Fitting a minibinder to an HPt domain

The target is an HPt domain-containing protein from Planctomycetia: MGERGKGATKAQQECEMSIQSISKPLYSELGDDPDLAEIVEMFVDEMPDRIESMLNCVDKNDWEGLGRIAHQLKGAAGSYGFGQITPYAAQLEHDCRSQAGDQAMIASCRELAGICRRIRSGAPS

The starting design is a 66-residue minibinder: MERFYRAFARILRRKGLRRTAEELERFYRSGSHSEAEKERIKALLYEEAPGEVARARAILEELLAA

Modelled complex:
């Protein structure tokens, strides 16, 4: 599998990038509780706004604001059953608190935003 | 935030946790959002459903921490 990637043509690289850009959906660990479906869906629906807020903090060099959003996501994601997000939020929060440097904080923000874009309401088939 | 409080109060009622739901409704309508009110709501949830709603407890604690 990895060996087939070496020496890939331009078309093969574009295909592999397209496959990688198709993010695997993430579902809540709470998805099997119909009583919680509404509030999980509400959390998922607000995620684009949280991502936009993170990106705005980066644009403004507001690293303290970015760290606060990461801290909030670290707590909220696990509570709504998206524990897979927690280590990414923790990494960004740590980078912001330690003043790890702009490129490190931007990279961690990109990673967190990427996994946040993958969340879906409902349950896997 | 008020949308989340309302939705969670409906969830509590569907689970039969009426006392906790009523106190949460009073909480978000009051506007004070005091720590005493938050602790009262959490205590009610624990009293009303001590072992059955660990998931609901985690969500409540997150909502009240905001």
């Amino acid at each position: 599998m990895g060996e087939r990637g070496k020496g890939a043509t331009k078309a093969q690289q574009e295909c592999e990038m397209s496959i990688q850009s198709i993010s695997k959906p993430l579902y809540s660990e709470l998805g099997d509780d119909p009583d919680l479906a509404e509030i999980v869906e509400m959390f998922v629906d607000e995620m684009p706004d949280r991502i936009e807020s993170m990106l705005n903090c980066v644009d403004k060099n507001d690293w303290e604001g970015l760290g606060r959003i990461a801290h909030q996501l670290k707590g909220a994601a696990g509570s709504y059953g998206f524990g897979q997000i927690t280590p990414y939020a923790a990494q960004l929060e740590h980078d912001c608190r330690s003043q790890a440097g702009d490129q490190a904080m931007i990279a961690s923000c990109r990673e967190l935003a990427g996994i946040c874009r993958r969340i879906r309401s409902g349950a896997p088939s | 935030m008020e949308r989340f409080y309302r939705a969670f109060a409906r969830i509590l009622r569907r689970k039969g946790l009426r006392r906790t739901a009523e106190e949460l409704e009073r909480f978000y309508r009051s506007g004070s959002h005091s720590e005493a009110e938050k602790e009262r709501i959490k205590a009610l949830l624990y009293e009303e459903a001590p072992g059955e709603v660990a998931r609901a407890r985690a969500i409540l604690e997150e909502l009240l921490a905001a």

The target site combines hydrophobic residues (Leu30, Leu36, Ile39, Met42, Phe43, Ala76, Tyr80) with Ser79 and several acids (Asp32, Asp33, Asp35, Glu38, Glu46). The binder meets it with its first and fourth helices. Each step makes one or more swaps in the best design so far. All structures and binding changes here come from a computational model, and none is measured.

1. With I11F, does the binder become less sticky toward the target? Yes, it is predicted to be less sticky, and the swap is dropped. The binder's Ile11, in the first helix, nestles against the target's Asp35, Leu36 and Ile39. With phenylalanine there, the binder cannot be placed reliably, so its new contacts are unknown. Both side chains are hydrophobic, which suggests that the ring's size or shape is the difficulty.

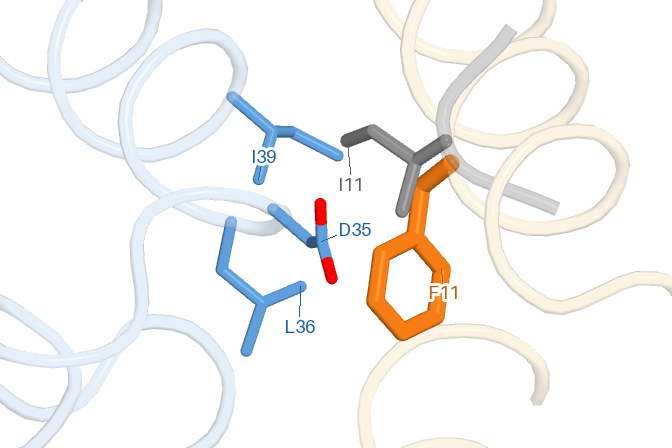
The binder's I11F swap, with the old side chain in gray, the new one in orange, and target residues Asp35, Leu36 and Ile39 in blue. Throughout, dashed lines are the polar contacts of just the one model drawn; a bond that most other predictions lack is treated as absent in the text.

2. Would you expect F4L+I59M to loosen the binder's hold? Yes, the predicted hold loosens greatly, so we keep the starting design. The binder's Phe4 lies against the target's Ile39, Met42, Phe43, Glu46 and Tyr80, while Ile59, in the fourth helix, meets Leu36, Ile39 and Tyr80. No trustworthy arrangement emerges for the variant. Losing a broad ring and adding a flexible methionine could each disturb this packing.

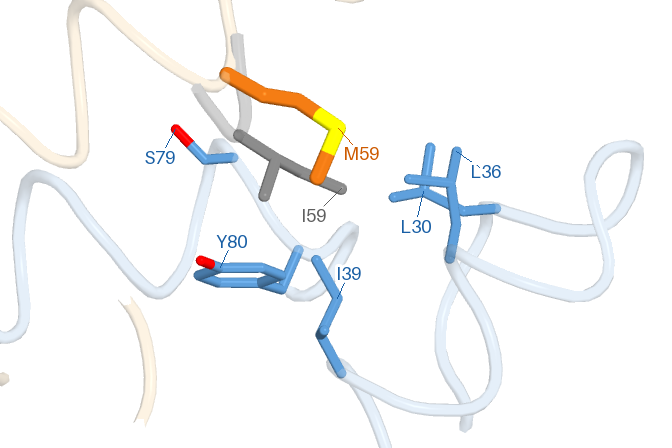
I59M beside target residues Leu30, Leu36, Ile39, Ser79 and Tyr80.

3. Should R3I destabilise the complex? Yes, the modelled complex is strongly destabilised, and Arg3 stays. This first-helix arginine only grazes the target's Met42 and Glu46, and the variant's placement is uncertain, so the contacts do not explain such a loss. Perhaps positive charge helps near an acidic surface.

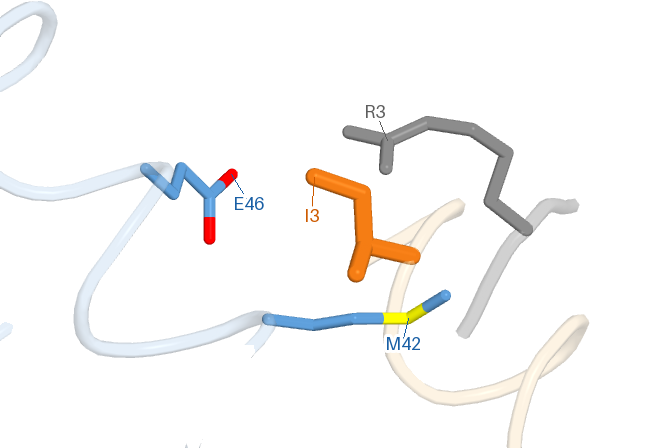
R3I beside target residues Met42 and Glu46.

4. Relative to the best design so far, would R55K+A58K raise or lower binding? Neither: predicted binding is about the same, and the pair is not kept. In the binder's fourth helix, Lys55 reproduces arginine's packing against the target's Leu30 and Leu36 and its salt bridge to Asp32. Where the binder's Ala58 skims the target's Ser79, Lys58 rests against it and adds a backbone hydrogen bond. Extra contact need not mean a better design.

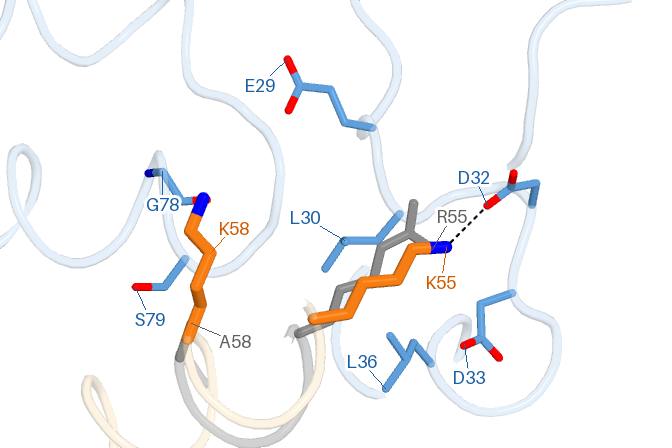
R55K+A58K with target residues including Leu30, Asp32, Leu36 and Ser79.

5. Is R3V+E62D tolerated without loss of affinity? No, predicted affinity falls steeply, and both swaps are discarded. The binder again gives up Arg3, and its fourth-helix Glu62, which leans on the target's Ala76 and Ser79, is shortened by a carbon. The new contacts cannot be assigned. Step 3 suggests that replacing the arginine could be enough to cause the loss.

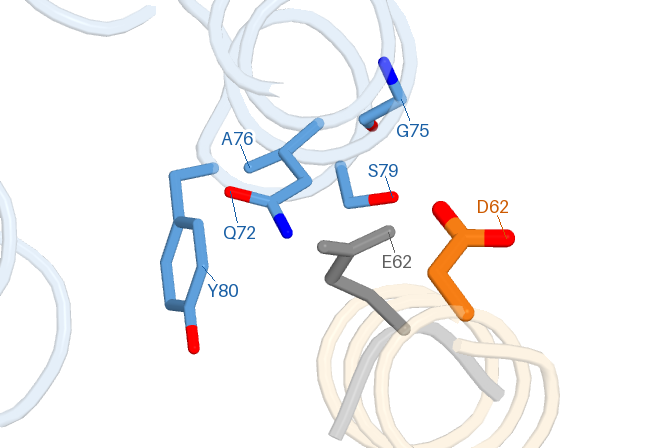
E62D, laid onto the earlier design's pose, near target residues including Ala76, Ser79 and Tyr80.

6. Does R14E+A58H+I59L make the binder less sticky? Yes, far less sticky in the prediction, so none is carried forward. The binder's Arg14 pairs with the target's Glu38 and hydrogen-bonds to the backbone of Asp35, so a glutamate there plausibly meets repulsion. But the other swaps alter side chains facing the target's Ser79 and its Leu36, Ile39 and Tyr80, and with no dependable structure we cannot divide the blame.

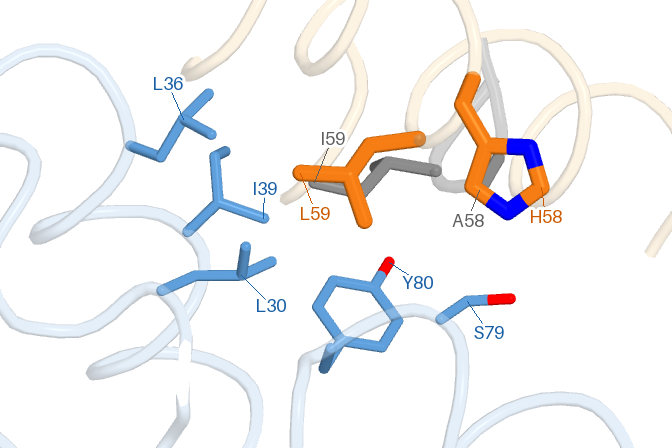
A58H+I59L with target residues including Leu36, Ile39, Ser79 and Tyr80.

7. Would you expect A56L to loosen the hold on the target? No, it tightens the predicted hold, giving a new best design so far. The binder's Ala56, in the fourth helix, has no lasting contact with the target, whereas leucine just reaches its Leu36. Nearby, the binder's Ala58 settles against the target's Ser79, and Arg55 leaves Leu36. This lone swap earns the credit, perhaps by extending the hydrophobic face or adjusting how the helix sits.

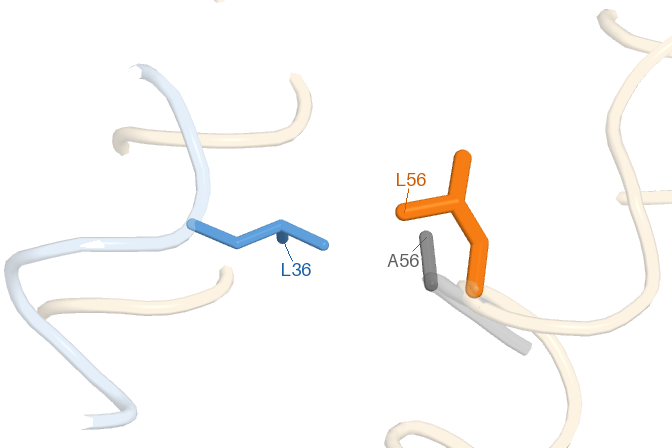
A56L beside target residue Leu36.

8. Would F4Y+A7V destabilise the complex? No, computed stability stays about level, and the pair is set aside. The binder's Tyr4 keeps most of phenylalanine's packing, except against the target's Phe43, and hydrogen-bonds to Glu46 and the backbones of Met42 and Phe43. Val7 extends alanine's contact with Met42 to Glu38 and Ile39, and the binder's Glu62 reaches Tyr80. The cost of taking a hydroxyl out of water may offset these additions.

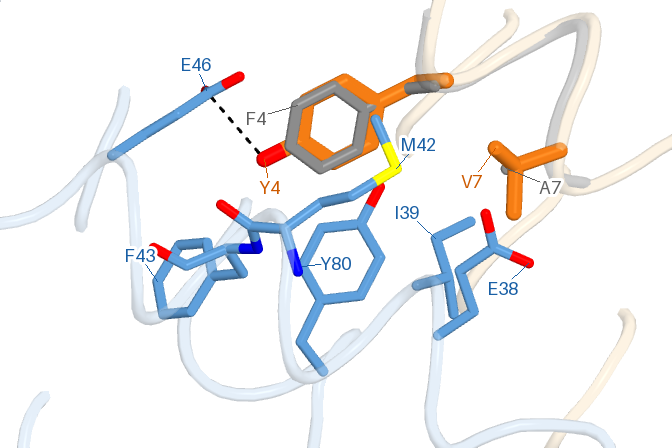
F4Y+A7V among target residues Glu38, Ile39, Met42, Phe43, Glu46 and Tyr80.

9. Should F4L+F8L+I11V raise or lower binding? It lowers predicted binding sharply and is rejected. The binder's Phe4, Phe8 and Ile11 line one face of the first helix, and all touch the target's Ile39. The variant finds no convincing position on the target. Every replacement is hydrophobic but smaller, so together they probably leave the interface underfilled.

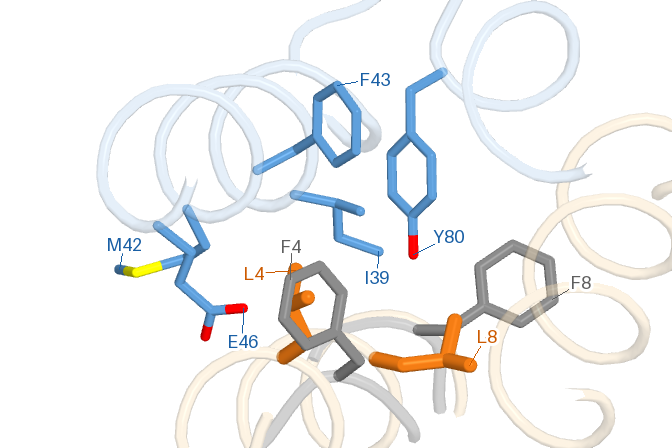
F4L+F8L among target residues Ile39, Met42, Phe43, Glu46 and Tyr80.

10. Is A7V+A58G tolerated without losing affinity? Yes, predicted affinity even improves, and both swaps join Leu56. The binder's Val7 again spans the target's Glu38, Ile39 and Met42, where alanine reaches only Met42. Gly58 gives up packing against the target's Ser79 but keeps the backbone hydrogen bond. The binder also loses a salt bridge from Arg3 to Glu46 and contact between Glu62 and Ser79. Valine's wider coverage is a tempting explanation, but it brings no net gain in step 8, so glycine may matter too.

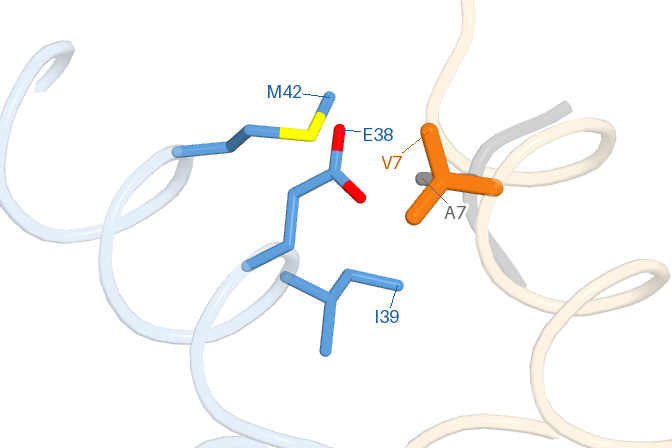
A7V beside target residues Glu38, Ile39 and Met42.

11. With F4Y+H33R, is the binder any less sticky? No, it is modelled as about equally sticky, and neither swap is adopted. The binder's Tyr4 again trades packing against the target's Phe43 for the hydrogen bonds of step 8. Position 33, in a binder loop, makes no sustained target contact with either side chain. Tyrosine thus seems an acceptable substitute, with the shared aromatic ring probably doing the work.

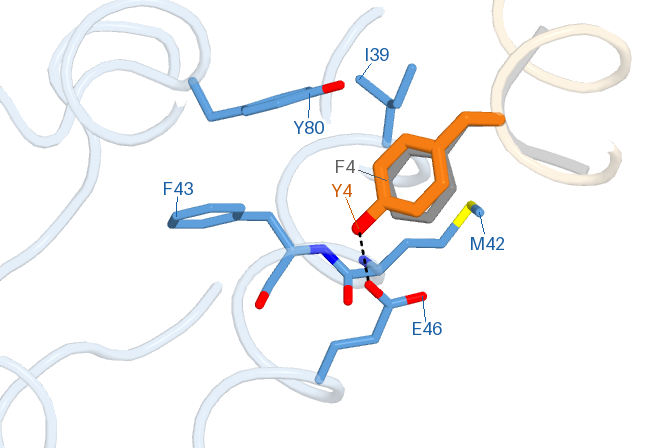
F4Y among target residues Ile39, Met42, Phe43, Glu46 and Tyr80.

12. Do you expect V7A+I11L+G58E to loosen the hold? Yes, the computed hold is much looser, and the swaps are dropped. The binder's Ala7 retreats to the target's Met42, and positions 7, 11 and 59 all lose Ile39. Glu58 only brushes Ser79, without glycine's hydrogen bond. Although the binder's Glu62 gains the target's Gly75, salt bridges from Lys15 to Asp33 and Arg55 to Asp32 disappear. Uncovering Ile39 is one likely cause among several.

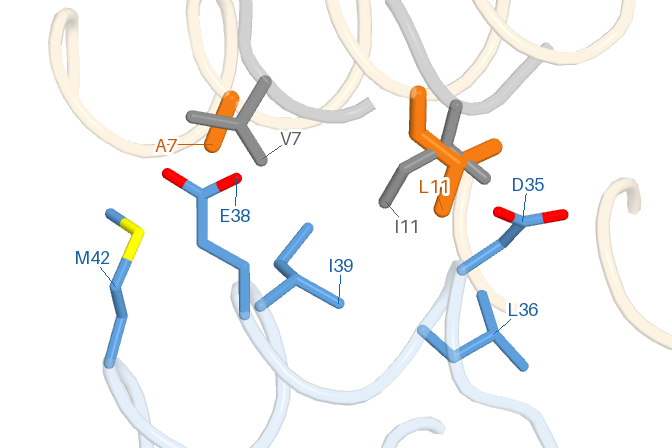
V7A+I11L with target residues Asp35, Leu36, Glu38, Ile39 and Met42.

13. Is V7R+F8W likely to destabilise the complex? Yes, severe destabilisation is predicted, so Val7 and Phe8 remain. Both of these binder residues rest on the target's Ile39, and their replacements yield no reliable complex. Arginine might seem suited to the neighbouring Glu38, but a long charged chain and a larger ring may crowd this hydrophobic patch.

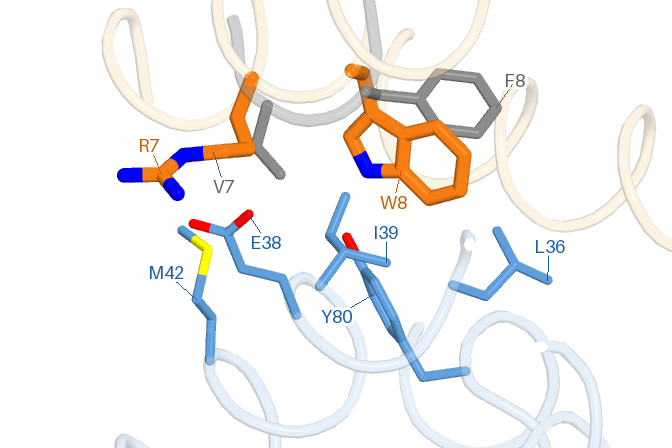
V7R+F8W, laid onto the earlier design's pose, near target residues including Glu38, Ile39 and Met42.

14. Compared with the best design so far, would R14E+E52R+E62A raise or lower binding? It is predicted to lower it, and is not retained. The binder's Glu14 replaces a hydrogen bond to the backbone of the target's Asp35 with a negative charge beside that acid. Arg52, in a loop, removes a similar mismatch with Asp33 but finds no steady partner, while Ala62 still touches Ala76. The binder's Arg55 and Ile59 gain Leu36, and Ile11 loses Asp35. Repulsion at position 14 would fit both this result and step 6, though neither isolates it.

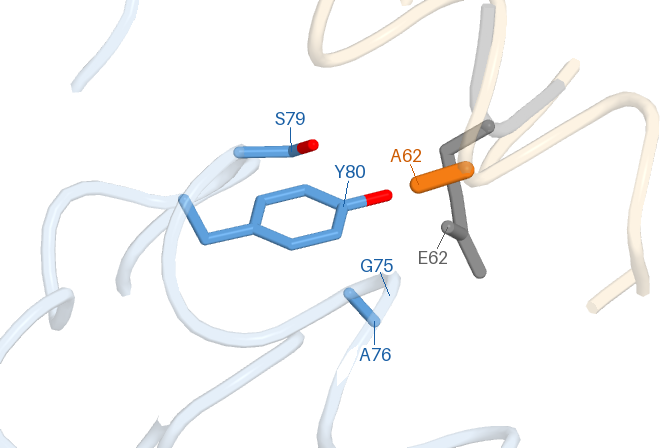
E62A beside target residues Gly75, Ala76, Ser79 and Tyr80.

15. Can the binder take L44I+R55K+E62H without loss of affinity? Yes, predicted affinity rises, and all three are kept. The binder's Lys55 holds on to the target's Leu30, adds packing against Asp33 and Leu36, and moves its salt bridge from Asp32 to Asp33. His62 keeps Ala76 and both touches and hydrogen-bonds to Tyr80, as a polar ring can. Position 44, in the third helix, has no regular target contact before or after. Since R55K brings no net gain in step 4, histidine is a plausible contributor, but the swaps share the credit.

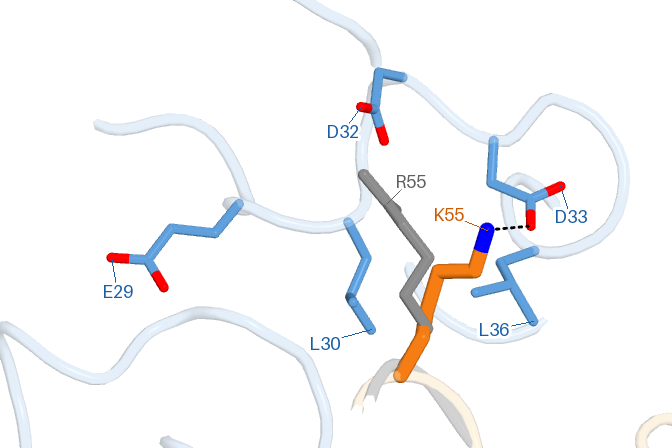
R55K with target residues including Leu30, Asp32, Asp33 and Leu36.

16. With F8V+R10K+G58K, does the binder become less sticky? Yes, it is predicted to be much less sticky, and the swaps are discarded. The binder's Val8 still meets the target's Ile39, and Lys10 preserves the salt bridge to Glu38. Lys58 lies against Ser79, as His62 now does, but loses the backbone hydrogen bond. The binder's Lys55, Leu56 and Ile59 stop packing against Asp33, Leu36 and Ile39 respectively. Less bulk at position 8, or more at 58, may unseat the fourth helix.

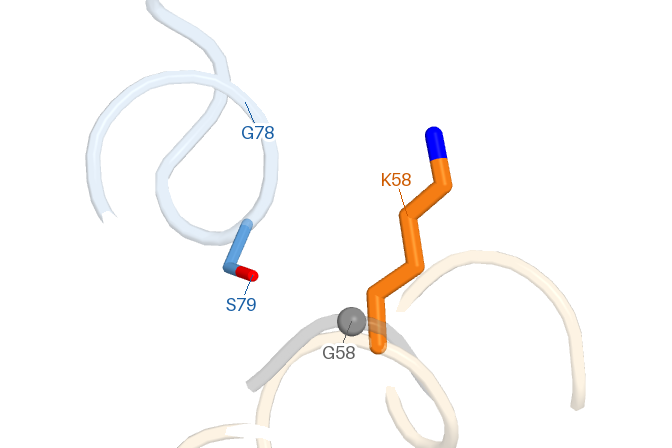
G58K beside target residues Gly78 and Ser79.

The best design overall carries A7V+L44I+R55K+A56L+A58G+E62H. Its interface is modelled with confidence, and it is predicted to bind far better than the start.

Its sequence is: MERFYRVFARILRRKGLRRTAEELERFYRSGSHSEAEKERIKAILYEEAPGEVAKLRGILEHLLAA

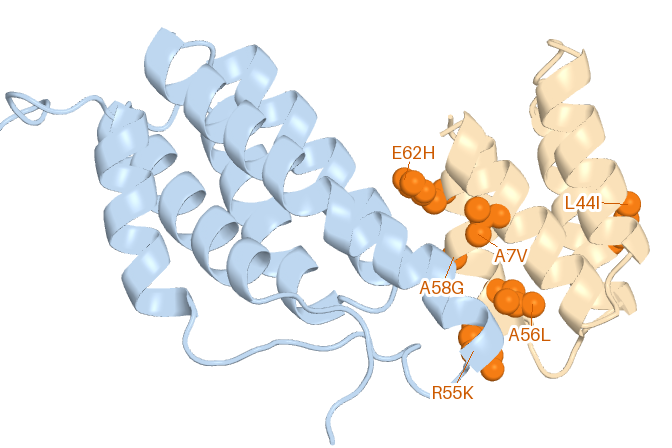
The whole final complex, with the target in pale blue, the binder in pale orange, and side chains that differ from the start as orange spheres.

So what does this target want? The predictions favor a closely fitted hydrophobic face around its Ile39, Leu36, Met42 and Tyr80. On the binder, that means an aromatic ring at position 4, valine at 7, phenylalanine at 8, isoleucine at 11 and 59, and leucine at 56. Of these, only positions 11 and 56 are tested alone. The best design also places Gly58 by the target's Ser79, keeping a backbone hydrogen bond, and the polar ring of His62 against Tyr80.

Around that face, the predictions favor positive side chains at binder positions 3, 10, 14, 15 and 55, complementing the target's acids. They argue against branched hydrophobic residues at 3, a ring at 11, and combinations that put an acid at 14, crowd positions 7 and 8, or shrink the side chains covering the target's Ile39.